# Reshaping a minibinder against a Lapidilactobacillus cysteine desulfurase

The target, a cysteine desulfurase from Lapidilactobacillus, or possibly one domain of it: MAKDEVKVLGDERVFKISSKIKKYALLDVGFVKSNRGRFQLERPLNGETPYGASYKLKVTIGEDLDTLKMAVTDPSGLKAVNIFKDEKNVSVVEQFNFQIENLVERDILVVAPA

The starting minibinder, 75 residues long: MSEKEKEEMVEEGKRMTERILKRAKTEQEVYIPEMVYEDLVDEAGKDVTKKELLKKLDELRELYKKYMGNEPLNN

The site is a set of target strands and their neighboring loops. K58, T60, K69, M70 and A71 form one patch, flanked by basic R36 and R38 and polar Q40, and by a loop carrying nonpolar L78 and A80. The binder lays helix 2 across this surface, while helix 3 reaches target L78.

All structures and binding changes here are computed, not measured. Each design modifies the baseline, the best design so far.

## Q28L

Variant Q28L is predicted to lower affinity sharply. Binder Q28, on helix 2, rests against target A71 and A80. Leucine would seem to suit these alanines, yet the binder can no longer be placed reliably. The amide may matter, though the starting contacts do not show why.

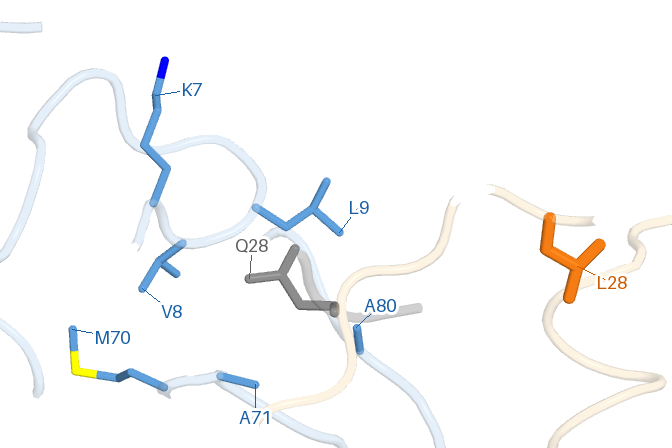
Q28L laid onto the earlier pose near target K7, M70, A71 and A80, with the old side chain gray, the new one orange and target residues blue. In every panel, a dashed line is a polar contact in that particular model; the text counts only contacts that most of the models share.

## M35D and E38D

Introducing M35D and E38D greatly decreases predicted affinity. On helix 2, binder M35 lies against target Q40, and binder E38 forms salt bridges with target R36 and R38. Both swaps shorten the side chain, and the first adds a charge, but there is no dependable pose in which to separate their effects.

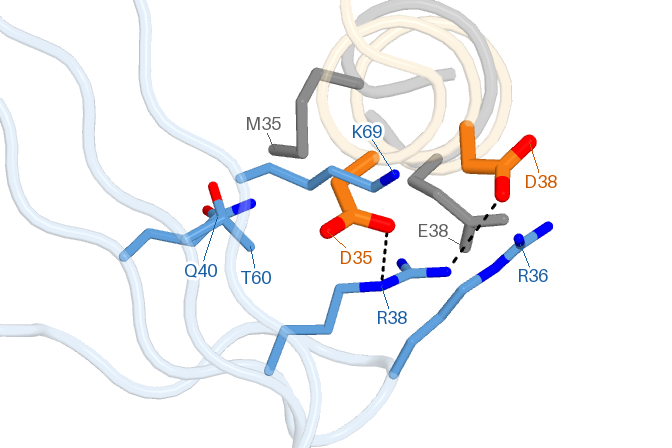
E38D and M35D with target R36, R38 and Q40.

## M35D and E59Q

With M35D and E59Q, the design is expected to bind far more loosely than the baseline. It replaces the methionine at target Q40 and neutralizes a helix 3 glutamate beside target L78. The placement becomes uncertain, and neither swap can be blamed alone.

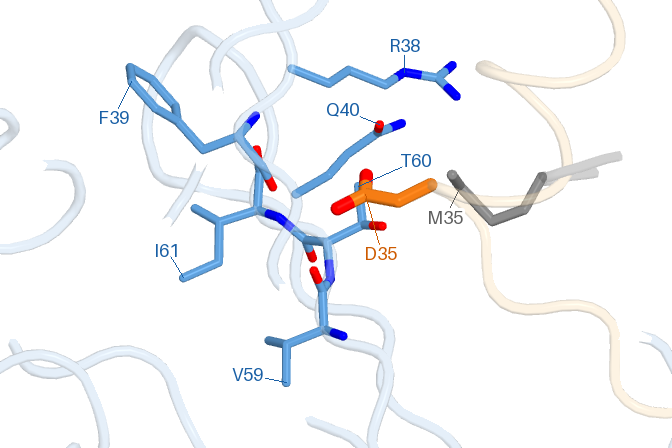
M35D laid onto the earlier pose, near target R38, Q40 and T60.

## E38W and L63Y

For E38W with L63Y, the computed verdict is strongly unfavorable. Tryptophan removes the acid paired with target R36 and R38, while tyrosine enlarges a helix 3 leucine that touches target L78. No clear binding mode emerges.

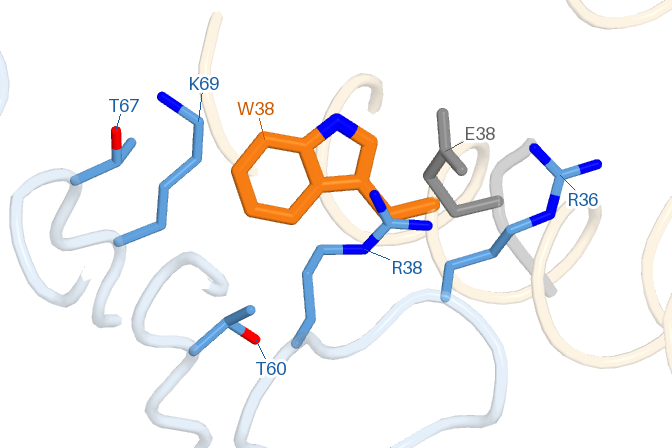
E38W with target R36, R38 and K69.

## E38W

E38W alone is predicted to lower affinity, again leaving the pose unresolved. Tryptophan can stack on arginine, but apparently cannot replace the salt bridges to target R36 and R38. The loss is smaller than in the previous design, suggesting that L63Y adds harm there.

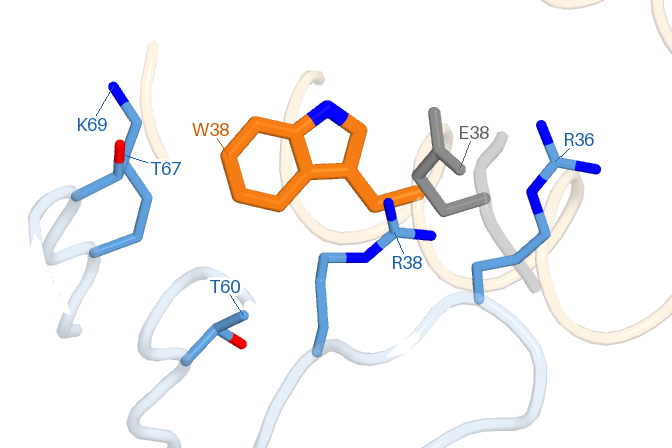
The single swap E38W with target R36, R38 and T60.

## T26N, Y31F, I32V and M35D

Introducing T26N, Y31F, I32V and M35D cuts modelled affinity steeply. Binder Y31 sits on the strand patch and hydrogen-bonds to the side chain and backbone of target T60; phenylalanine lacks its hydroxyl. Valine trims binder I32, which meets target L78 and A80, while binder loop residue T26 has no lasting contact. Lost hydrogen bonds and packing are plausible causes, but the new pose is unreliable.

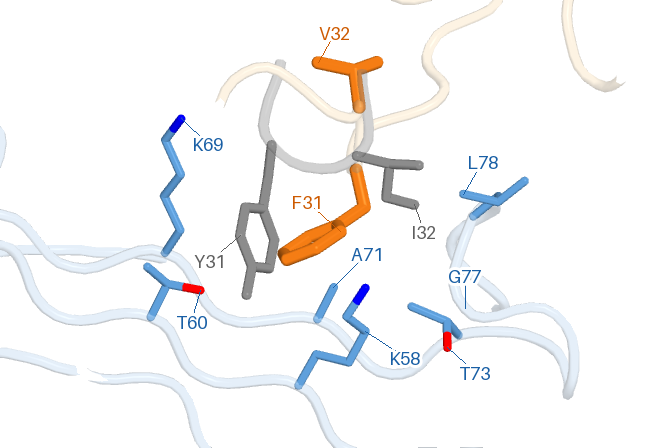
Y31F and I32V with target K58, T60, A71 and L78.

## V10I, A24V, Y31G and M35E

The design carrying V10I, A24V, Y31G and M35E is predicted to be a much looser binder. Binder V10, on helix 1, and A24, in a loop, make no consistent target contact, and M35E puts an acid where methionine met target Q40. Removing the ring of binder Y31 is the likeliest culprit, though it is not isolated and no pose settles. The starting design remains the baseline.

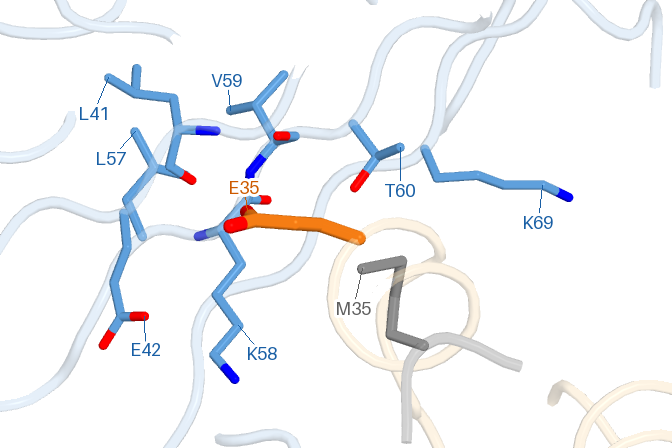
M35E laid onto the earlier pose, near target K58, T60 and K69.

## M35D, E38D, E59Q and K66R

For M35D, E38D, E59Q and K66R together, the predicted effect on binding is favorable, and this becomes the baseline. Binder D35 hydrogen-bonds to target Q40 and forms a salt bridge with target K58, while binder D38 retains the bridges to both arginines. On helix 3, Q59 still rests on target L78, and R66 hydrogen-bonds to that leucine's backbone, where lysine only grazed the loop.

Three of these swaps appeared in losing designs. The arginine may supply an anchor that lets them work, but K66R is never tested alone, so credit goes to the combination.

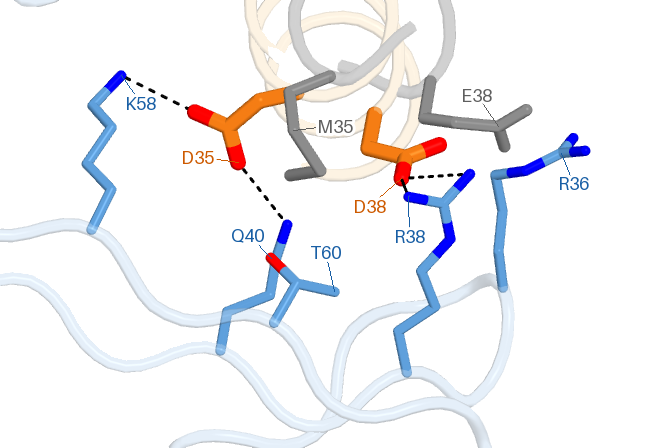
E38D and M35D with target R36, R38, Q40 and K58.

## Y31H, I32F, D35L and R66Q

The variant with Y31H, I32F, D35L and R66Q is modelled as strongly affinity-lowering. Binder H31 keeps a hydrogen bond to target T60 but covers less of the strands. Binder L35 trades polar bonds for packing, Q66 loses the backbone bond to target L78, and binder Q28 loses its bonds to the backbone of target K7 and M70. Binder F32 touches more of the target than isoleucine did, evidently without compensating.

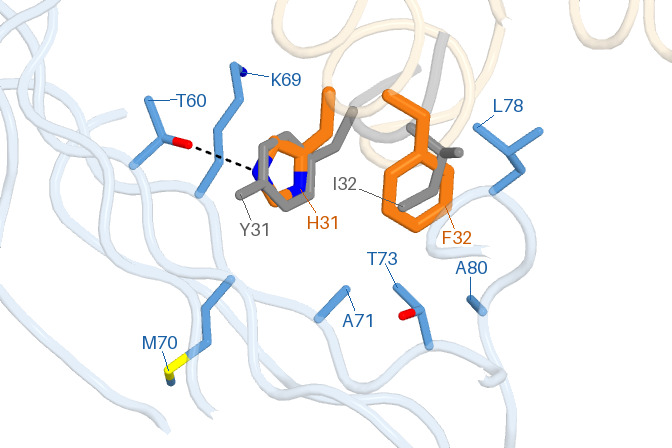
Y31H and I32F with target T60, K69, T73 and L78.

## P33V and D35N

Introducing P33V and D35N increases predicted affinity, and both are carried forward. Binder N35 hydrogen-bonds to target K58, so a salt bridge there appears dispensable. Binder position 33 has no persistent contact before or after, but removing a proline may regularize helix 2. Nearby, binder Y31 gains a bond to the backbone of target T60, and binder I32 reaches target T73 and K79. Either swap could be responsible.

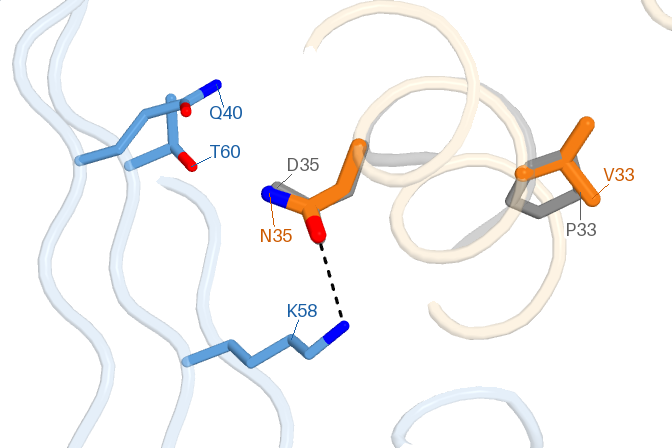
D35N and P33V with target Q40, K58 and T60.

## N35I, D42L, Q59S and R66K

With N35I, D42L, Q59S and R66K, binding is expected to be looser than in the baseline. Binder I35 touches target K58 without hydrogen bonding, and binder L42 loses the aspartate's bond to the backbone of target N35. Binder S59 and K66 only brush target L78. The cost may be spread over several weakened contacts.

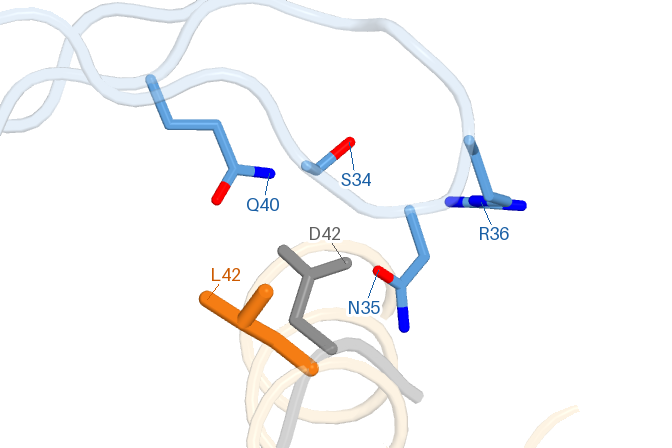
D42L with target S34, N35 and R36.

## K46M

For K46M, the computed binding verdict is favorable, giving a new baseline. The lysine, in a binder loop, has no stable partner, whereas methionine lies against target N35. The binder's own N35 switches from target K58 to R38 and Q40, and binder D38 gains a backbone hydrogen bond with target R36, although binder Q28 loses its bond to target M70. Both the added packing and the removal of positive charge near a basic region could contribute.

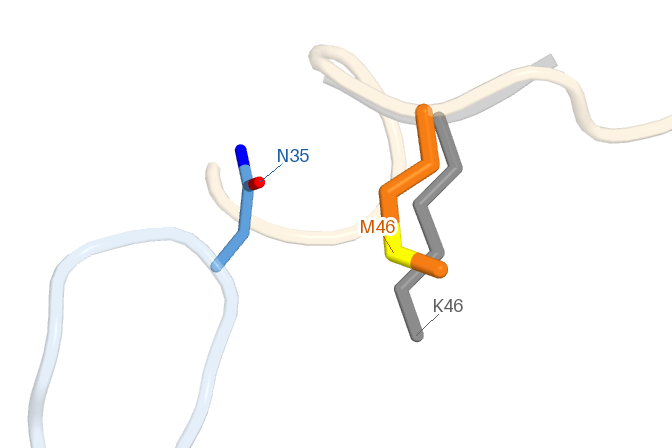
K46M beside target N35, with the old binder laid onto the new pose.

## Q28S, I32Q, D38E and E62M

The variant combining Q28S, I32Q, D38E and E62M is predicted to lose a great deal of affinity. Serine shortens the residue bonded to the backbone of target K7, and glutamine replaces the isoleucine nestled against target T73 and L78 through A80. Glutamate lengthens the acid at target R36, while methionine alters a helix 3 contact with target L78. With no trustworthy pose, the cause stays open.

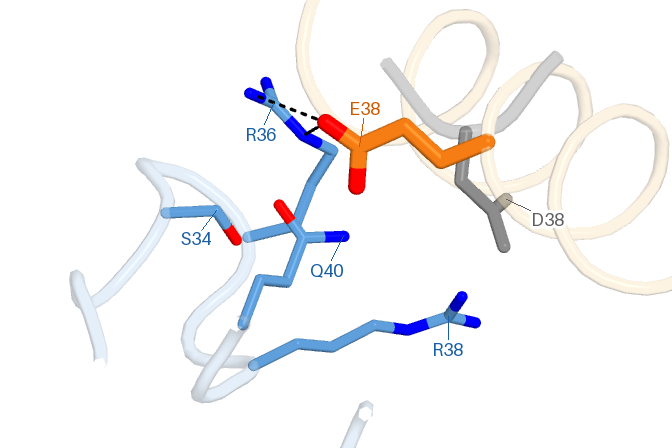
D38E with target S34, R36, R38 and Q40.

## D42Y

Introducing D42Y greatly decreases computed affinity. In this baseline, binder D42 on helix 2 hydrogen-bonds to target S34 and the R36 backbone, and forms salt bridges with target R36 and R38. Tyrosine merely leans on target S34, and binder N35 reverts to target K58. A bulky neutral ring seems unable to sustain this polar network.

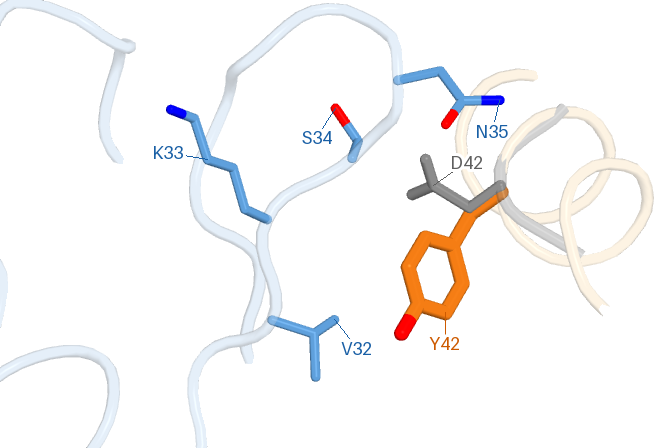
D42Y near target K33, S34 and N35, with the old binder laid onto the new pose.

## D42H

With D42H, the design is modelled as a looser binder than the baseline. Histidine hydrogen-bonds to the backbone of target N35, which may explain why it costs less than tyrosine. The salt bridges still disappear, and binder N35 again leaves target R38 and Q40. Both single swaps point to a preference for a small acid here.

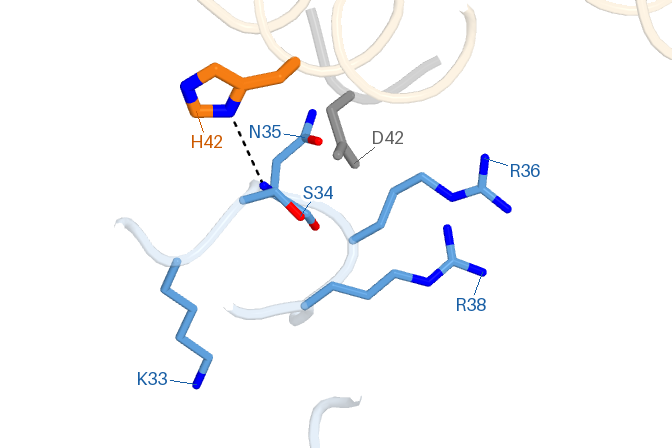
D42H with target S34, N35, R36 and R38.

## E27K, N35W, D38E and Q59E

For E27K, N35W, D38E and Q59E, the binding prediction is unfavorable. Binder W35 exchanges hydrogen bonds for packing against target Q40, E42 and K58. Binder E38 pairs with target R38 instead of R36, and binder D39, V41 and D42 each lose contacts. Binder K27 gives up only a glancing touch on target M1, and binder E59 stays on target L78, so the disturbed polar network is the likelier cause.

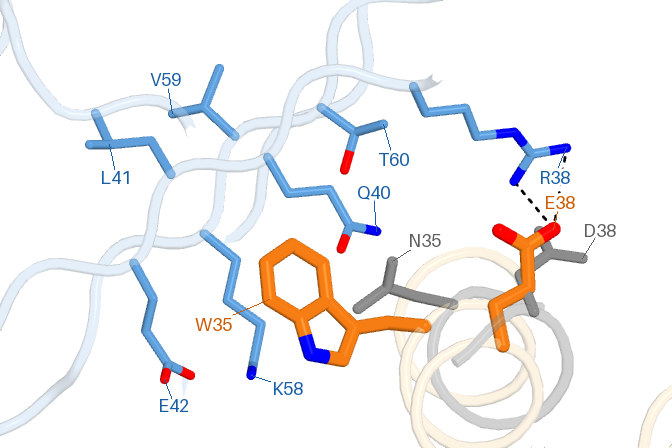
N35W and D38E with target R38, Q40, E42 and K58.

## What this target wants from a binder

The best design is the one produced by K46M. It carries P33V, M35N, E38D, K46M, E59Q and K66R relative to the start, and is predicted to bind far better, with a confidently modelled interface.

Its sequence: MSEKEKEEMVEEGKRMTERILKRAKTEQEVYIVENVYDDLVDEAGMDVTKKELLKKLDQLRELYKRYMGNEPLNN

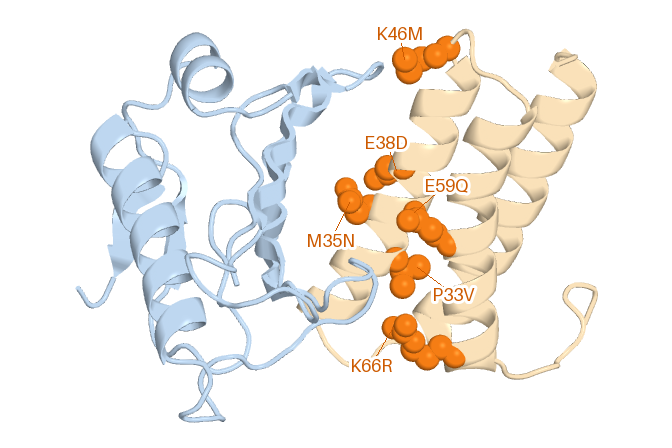
The final complex, with the target pale blue, the binder pale orange and side chains that differ from the start as orange spheres.

The predictions favor an interface carried by helix 2. At binder position 31, tyrosine covers the strands and hydrogen-bonds to target T60. Glutamine at binder 28 reaches the backbone of target K7, and isoleucine at binder 32 meets the target's L78 loop. Binder E34 pairs with target K69.

Around target R36, R38 and Q40, they favor compact polar side chains on the binder: asparagine at 35 and aspartates at 38, 39 and 42, with methionine rather than lysine at 46. Helix 3 holds target L78 through binder Q59, E62 and L63, with R66 bonding to its backbone.

Single swaps argue against leucine at binder 28, tryptophan at 38, and tyrosine or histidine at 42. Replacing binder Y31, I32 or R66, or putting leucine, isoleucine or tryptophan at 35, also looks unfavorable, though that evidence comes only from combined swaps. Context matters too, since swaps that lower predicted affinity in one design can belong to a better combination.